# Fitting a nanobody to the helices of dihydroneopterin aldolase

How can one binder cover greasy side chains while satisfying the charges beside them? That is the problem on this face of 7,8-dihydroneopterin aldolase from Cyanophyceae, where helices and loops mix isoleucines and alanines with acids and lysines. The structures and outcomes here all come from computation, and no affinity has been measured.

Target sequence: MDILHVKGIRGYGYTGYFDAEQSLGQWFEVDLTFWLDLSVAGKSDDLDDTLDYGQAATITQEIIKTSKFKMVERLADAIATAMLDLDPVDKVKVCLTKCQPPIPEFEGEIQLEIVRSRS

Starting nanobody: QVQLVESGGGLVQPGGSLRLSCAASGFTFSEYTMNWYRQVPGQGLEWVTSIYTLGATIYADSVKGRFTVSRDNPKSTVSLQMNSLKPEDTGVYYCMAIYVEGPDEEHWGQGTQVTVSS

Folding the sequences together gives this model.
């Protein structure tokens, strides 16, 4: 299995448990790690034989911007589900970061990492 | 002026199928994420499915494998094929559009009733 990374996908979204998160929003950052077979595209030199990572990034941004889930776990799962529908992805890791969590005096980040596979 | 009009609801027996349609006007349909929500009796508003501008789809666990969402950008319509319907699918189904760029704006349809009963 080969690996492809798409890092630094940012979106301003409204997923969150607290009412302020749902109304005011916040920045999220997503890193995607794909497990796939790149040997066919490496031999064919054909765009149809590889992952469209531009589309992966665009879809991820749209999911962040337009989703109104309460839990970041649900948002990450939605992203993973959409990524697994892309050919030729077998497995994806979604690393979802709340860049500025609404925690008083906390200057750090909150980060969720999930792994999902086809079938 | 923005309009979303749902149609295709009705009464169906458990195990049956329905196809809902939502006709959109008054905005550039291809720039909007389209969603289906439902209001189930005795419960709050529940997200059912989303279809994004590039065609990606996600589903609530309760409908995954039974429902299929699709969009037809030239006709400005989104459809929901509902198979293997269960009594717990009973509710008012709403089409909702969210703009992907610019200010966060939601547009809602008026809803269509789906009743799954023996």
């Amino acid at each position: 299995m080969d690996i492809l990374h798409v890092k630094g996908i940012r979106g301003y979204g409204y997923t969150g448990y607290f009412d302020a998160e749902q109304s005011l929003g916040q920045w999220f950052e997503v890193d995607l790690t794909f497990w796939l077979d790149l040997s066919v595209a490496g031999k064919s030199d054909d765009l149809d034989d590889t992952l469209d990572y531009g589309q992966a990034a665009t879809i991820t941004q749209e999911i962040i911007k337009t989703s109104k889930f309460k839990m970041v776990e649900r948002l990450a799962d939605a992203i993973a589900t959409a990524m697994l529908d892309l050919d030729p992805v077998d497995k994806v890791k979604v690393c979802l970061t709340k860049c500025q969590p609404p925690i008083p005096e906390f200057e750090g980040e909150i980060q969720l990492e999930i792994v999902r596979s086809r079938s | 002026q923005v309009q979303l009009v749902e149609s295709g609801g009705g009464l169906v027996q458990p195990g049956g199928s329905l196809r809902l349609s939502c006709a959109a006007s008054g905005f550039t349909f291809s720039e909007y994420t389209m969603n289906w929500y439902r209001q189930v009796p005795g419960q709050g508003l529940e997200w059912v499915t989303s279809i994004y501008t590039l065609g990606a789809t996600i589903y609530a666990d309760s409908v995954k494998g039974r429902f299929t969402v699709s969009r037809d950008n030239p006709k400005s319509t989104v459809s929901l094929q509902m198979n293997s319907l269960k009594p717990e699918d009973t509710g008012v189904y709403y089409c909702m559009a969210i703009y992907v760029e610019g200010p966060d704006e939601e547009h809602w349809g008026q809803g269509t009733q789906v009743t799954v009963s023996s």

Numbering runs sequentially along each chain, with no antibody scheme. Replacements are always in the nanobody, and the enzyme's residues are marked "target". Each round is compared with the baseline, the best design so far.

## The CDR2 and CDR3 contacts

Round 1: what do L54->S and I98->Q do?

Prediction: the pair is computed to be unfavorable. In CDR2, L54 covers target T58 and I59, while serine reaches only the latter. In CDR3, Q98 keeps isoleucine's contact with target T66 and adds a hydrogen bond to its backbone. That bond may not repay the lost nonpolar surface.

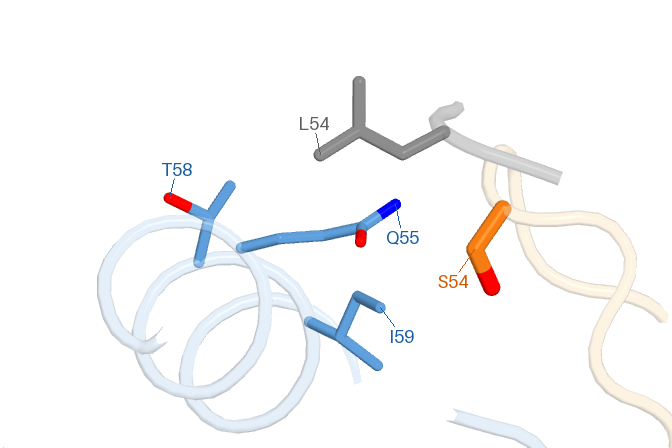
L54->S near target Q55, T58 and I59, with the old side chain gray, the new one orange and target residues blue. Dashes in these pictures mark polar contacts in a single prediction; some don't hold up in repeat predictions, and the text doesn't count them.

Round 2: how about L54->I with V100->P?

Prediction: essentially no change, so the baseline stays. I54 gives up target T58 but holds target I59, while P100 adds target T66 to valine's contact with target E62. Loss and gain may cancel.

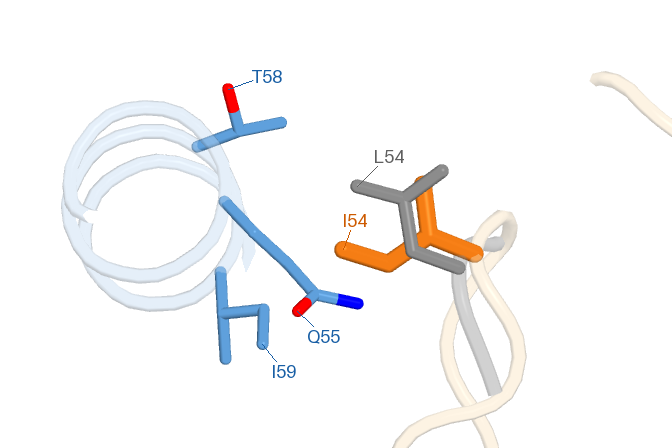
L54->I beside target Q55, T58 and I59.

Round 3: what follows from I98->L and Y99->L?

Prediction: the variant comes out behind. L98 touches target K68 as well as T66, and position 99 only grazes target T66 with either side chain. The contacts do not explain the decline.

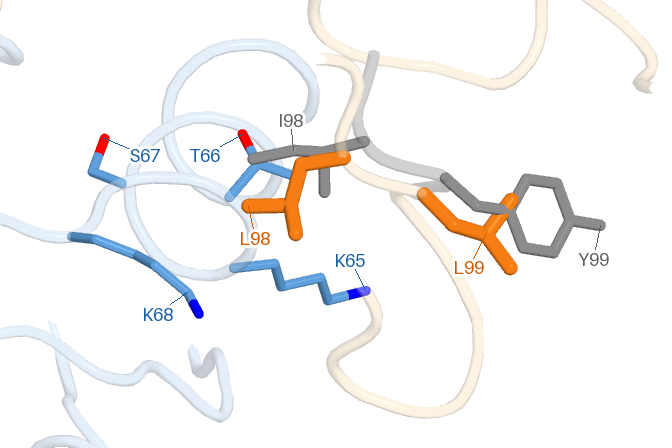
I98->L and Y99->L near target K65, T66, S67 and K68.

## CDR2 and the hydrophobic patch

Round 4: what happens with Y52->T and E106->H?

Prediction: affinity is far lower, with no reliable placement of the nanobody. The baseline rests Y52 on target E62 and I63 and pairs CDR3's E106 with target K68. A ring and a negative charge go together, so either loss could matter.

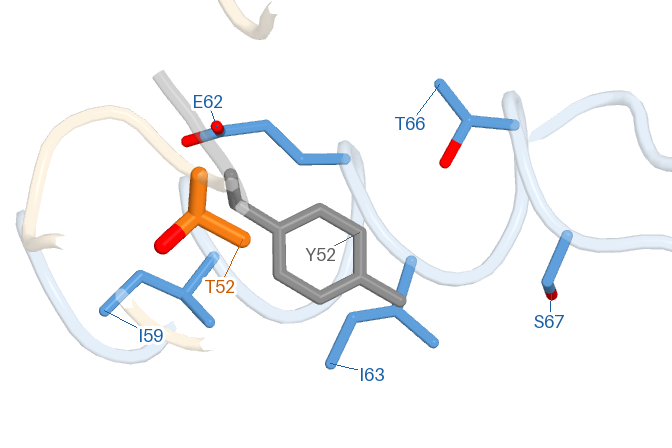
Y52->T among target I59, E62, I63, T66 and S67.

Round 5: and Y52->R with I58->L?

Prediction: this falls far behind, and the binding geometry becomes uncertain. Arginine may suit target I63 poorly despite the neighboring acid. Leucine also reshapes the side chain that lay against target A78 and T81.

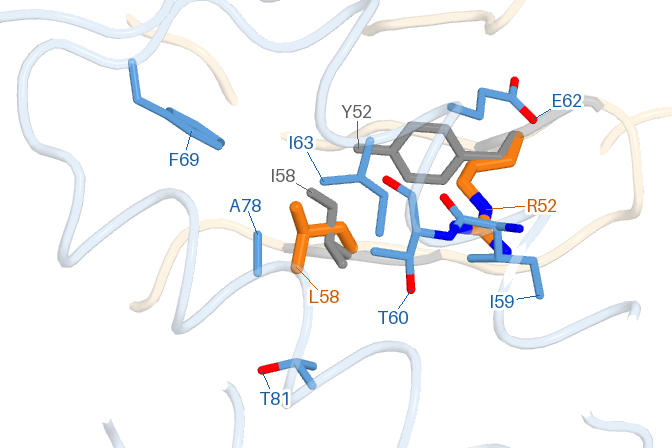
Y52->R and I58->L, overlaid on the earlier design's pose, near target E62, I63, A78 and T81.

Round 6: what does A56->Y do alone?

Prediction: it is computed to be unfavorable. Tyrosine touches target I59 as alanine does, but L54 loses that residue and I58 loses target T81. The bulky ring probably displaces its neighbors.

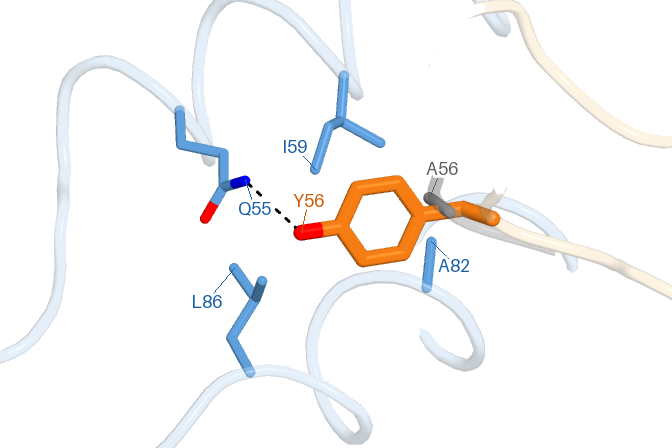
A56->Y near target Q55, I59, A82 and L86.

Round 7: how do Y52->F and I58->V fare?

Prediction: the pair comes out level and is not kept. F52 still lies against target E62 and I63, and V58 against target A78 and T81. The tyrosine hydroxyl appears dispensable.

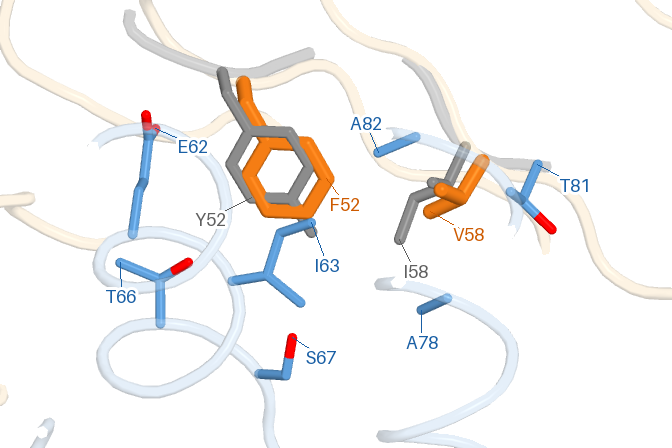
Y52->F and I58->V with target E62, I63, A78 and T81.

## Around target E62 and T66

Round 8: what is the effect of I98->A?

Prediction: affinity is lower. Isoleucine sits against target T66, which alanine hardly reaches. V100 picks up contact there, apparently too little to compensate.

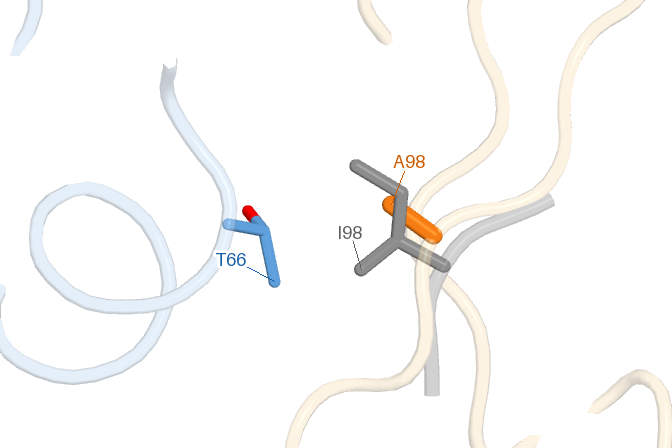
I98->A opposite target T66.

Round 9: what about T33->D with I58->V?

Prediction: the combination is strongly unfavorable and yields no dependable pose. In CDR1, T33 hydrogen-bonds to target E62 and touches target T66. Since V58 was tolerated in round 7, the likelier cause is aspartate facing another acid.

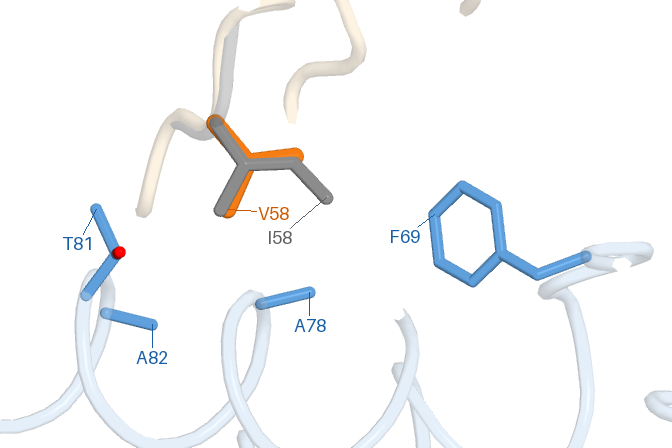
I58->V, overlaid on the earlier design's pose, near target F69, A78, T81 and A82.

Round 10: where do T33->N and L54->A lead?

Prediction: far behind, with the docking unresolved. Asparagine may not reproduce threonine's hydrogen bond to target E62, and alanine offers little to cover target T58 and I59. Their effects cannot be separated.

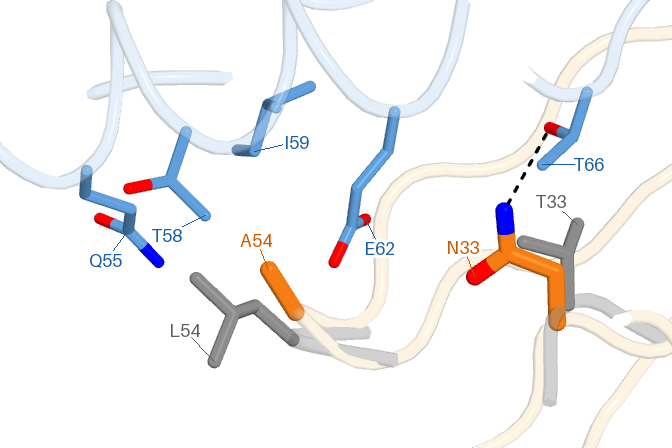
L54->A and T33->N near target T58, I59, E62 and T66.

Round 11: what if L54->A accompanies E106->K?

Prediction: affinity is much lower, again without a trustworthy pose. Besides shortening the leucine on target I59, this swaps the salt-bridge partner of target K68 for a potentially repulsive positive charge.

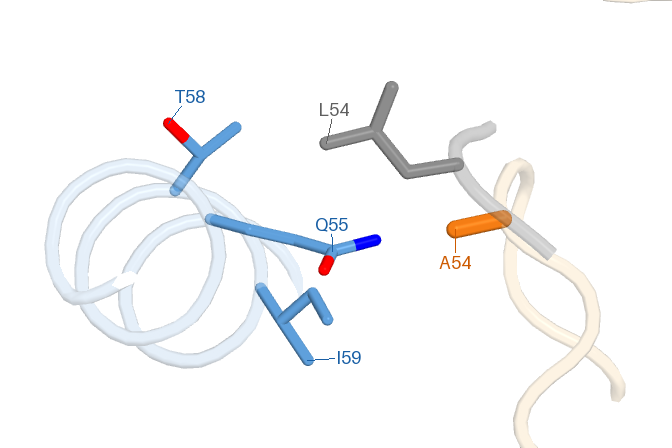
L54->A beside target Q55, T58 and I59.

## The flanks of the interface

Round 12: what does I58->V do by itself?

Prediction: it is computed to be favorable and becomes the baseline. Valine keeps isoleucine's contacts with target A78 and T81. The smaller branched side chain may fit more comfortably, though the contacts show no clear reason.

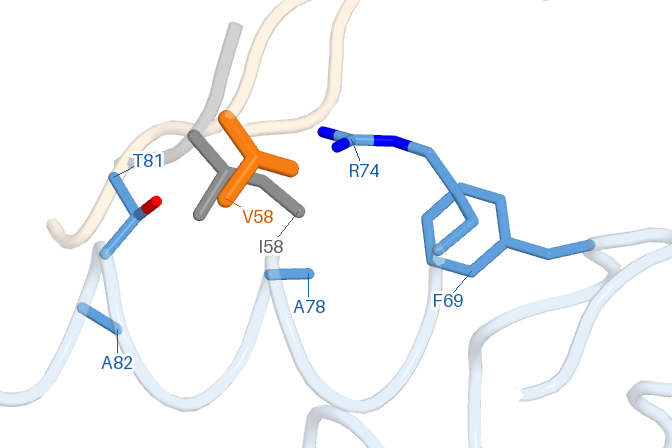
I58->V facing target F69, R74, A78, T81 and A82.

Round 13: how do E101->D and G102->P fare?

Prediction: they come out behind. E101 forms a salt bridge with target K65, which the shorter aspartate scarcely reaches, and T33 loses a hydrogen bond to target T66. Position 102 has no stable contact either way, though proline could constrain CDR3.

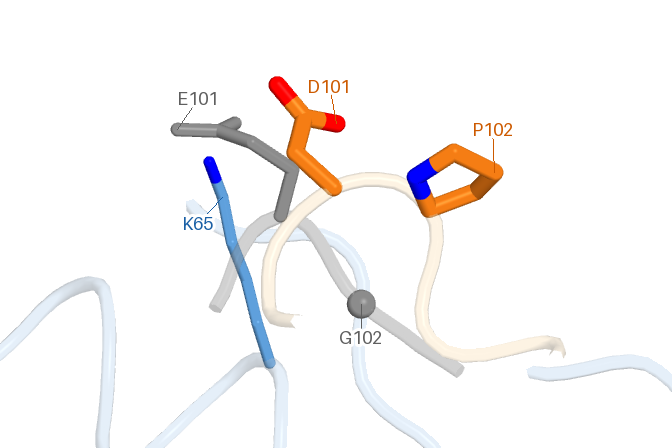
E101->D and G102->P near target K65.

Round 14: what comes of T57->A and D104->R?

Prediction: affinity is higher, and both join the baseline. A57 only brushes target T81, as threonine does, plus target D85. Where D104 has no lasting contact, R104 lies against target Y14 and K68 and hydrogen-bonds to the backbone of target T66.

That reach may outweigh placing like charges together at target K68 and losing the E101 salt bridge. However, L54 also gains target Q55 and A56 gains target A82, so neither replacement earns sole credit.

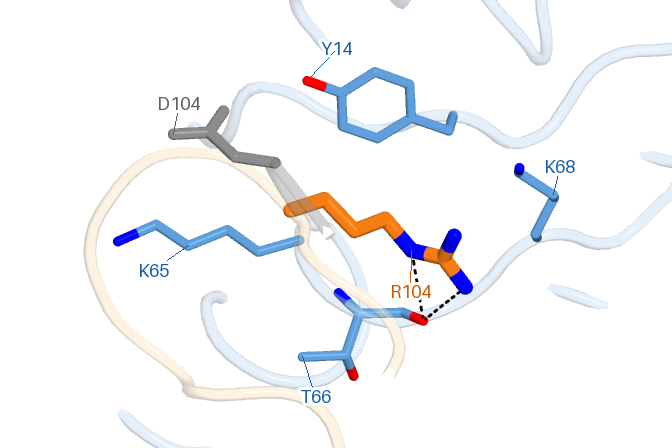
D104->R near target Y14, K65, T66 and K68.

Round 15: what about T33->S and V58->I?

Prediction: the pair is unfavorable. S33 loses threonine's hydrogen bond to target E62 and only skims target T66. I58 touches target F69, A78 and A82 faintly, where valine sat against target A78 and T81. Both changes plausibly loosen the fit.

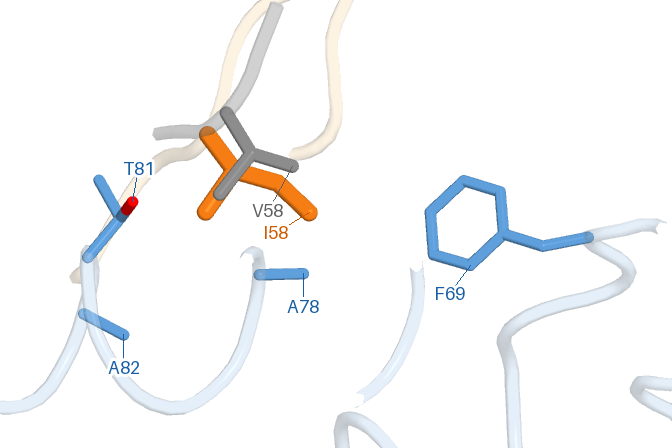
V58->I near target F69, A78, T81 and A82.

Round 16: what does E106->D do?

Prediction: it comes out behind. The charge is unchanged, but the salt bridge to target K68 dwindles to a slight touch. Glutamate's extra methylene seems to supply the necessary reach.

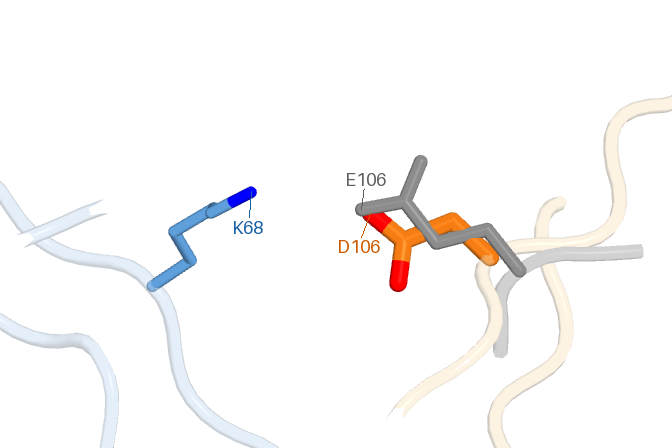
E106->D opposite target K68.

## The center and the CDR3 tip

Round 17: how do Y52->F and G102->D fare together?

Prediction: they come out ahead and are carried forward. F52 keeps tyrosine's contacts with target E62 and I63, while D102, like glycine, makes no persistent contact.

Elsewhere, E101 regains its salt bridge to target K65, I98 reaches target K68, and V100 reaches target T66. R104 gives up its backbone hydrogen bond and moves away from the like-charged target K68. The gain may therefore come from CDR3 resettling.

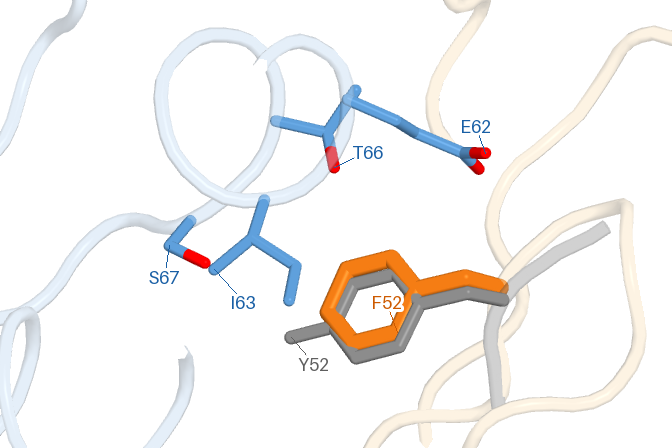
Y52->F among target E62, I63, T66 and S67.

Round 18: what is the effect of T53->P?

Prediction: affinity is far lower. T53 hydrogen-bonds to target E62 through both backbone and side chain. Proline still touches it but has neither an amide hydrogen nor a hydroxyl to donate. T33 loses its bond to the same glutamate, and V100 its backbone bond to target K65, suggesting that the disruption spreads.

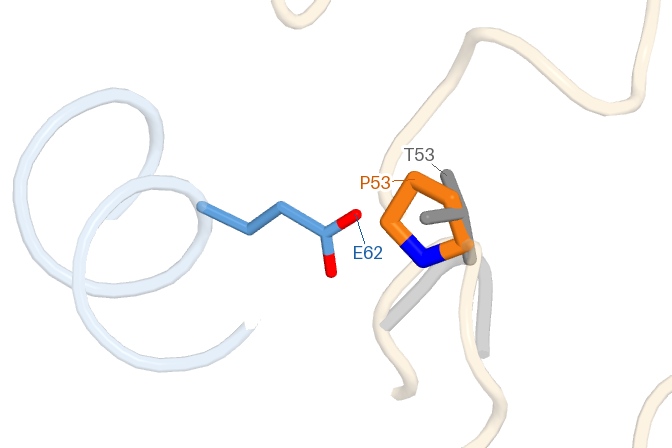
T53->P beside target E62.

Round 19: what happens with F52->D and P103->N?

Prediction: the result is strongly unfavorable, with no convincing pose. Aspartate brings negative charge to where the ring covered target E62 and I63. Asparagine replaces a rigid proline that rests on target Y14, K65 and T66 and makes a backbone hydrogen bond to target K68. Either could be responsible.

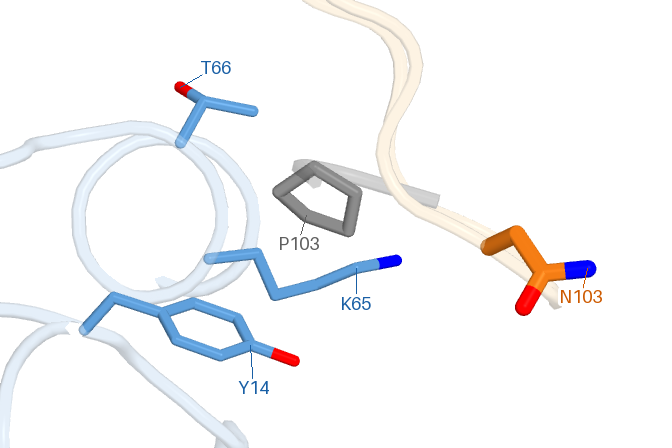
P103->N, overlaid on the earlier design's pose, near target Y14, K65 and T66.

## What this target wants

The best design is the round 17 baseline, carrying Y52->F, T57->A, I58->V, G102->D and D104->R. Its predicted affinity is far higher than the start's, and its interface is modelled with confidence.

Final nanobody: QVQLVESGGGLVQPGGSLRLSCAASGFTFSEYTMNWYRQVPGQGLEWVTSIFTLGAAVYADSVKGRFTVSRDNPKSTVSLQMNSLKPEDTGVYYCMAIYVEDPREEHWGQGTQVTVSS

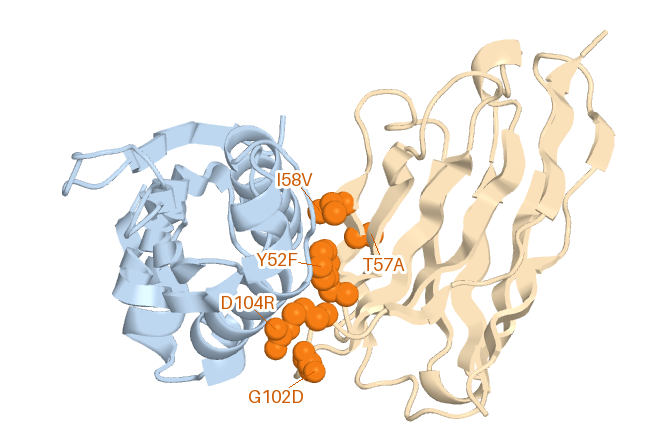
The final complex, with the target pale blue, the binder pale orange and side chains that differ from the start as orange spheres.

The predictions favor hydrogen-bond donors around target E62, supplied by T33 and T53, with an aromatic ring at 52 over target I63. They favor nonpolar side chains of measured size: leucine or perhaps isoleucine at 54 on target I59, a small residue at 56, valine at 58 on target A78 and T81, and I98 on target T66.

At the edge, glutamates at 101 and 106 reach target K65 and K68 better than aspartates do, while P103 and R104 cover target Y14. Framework W47 lies against target F69 and R74, and the nanobody's K64 pairs with target D77, though neither is tested.

The predictions disfavor proline at 53, bulk at 56, alanine at 98 and a shortened acid at 106. Paired replacements also suggest avoiding acids near target E62, a positive charge at 106 and loss of the ring at 52.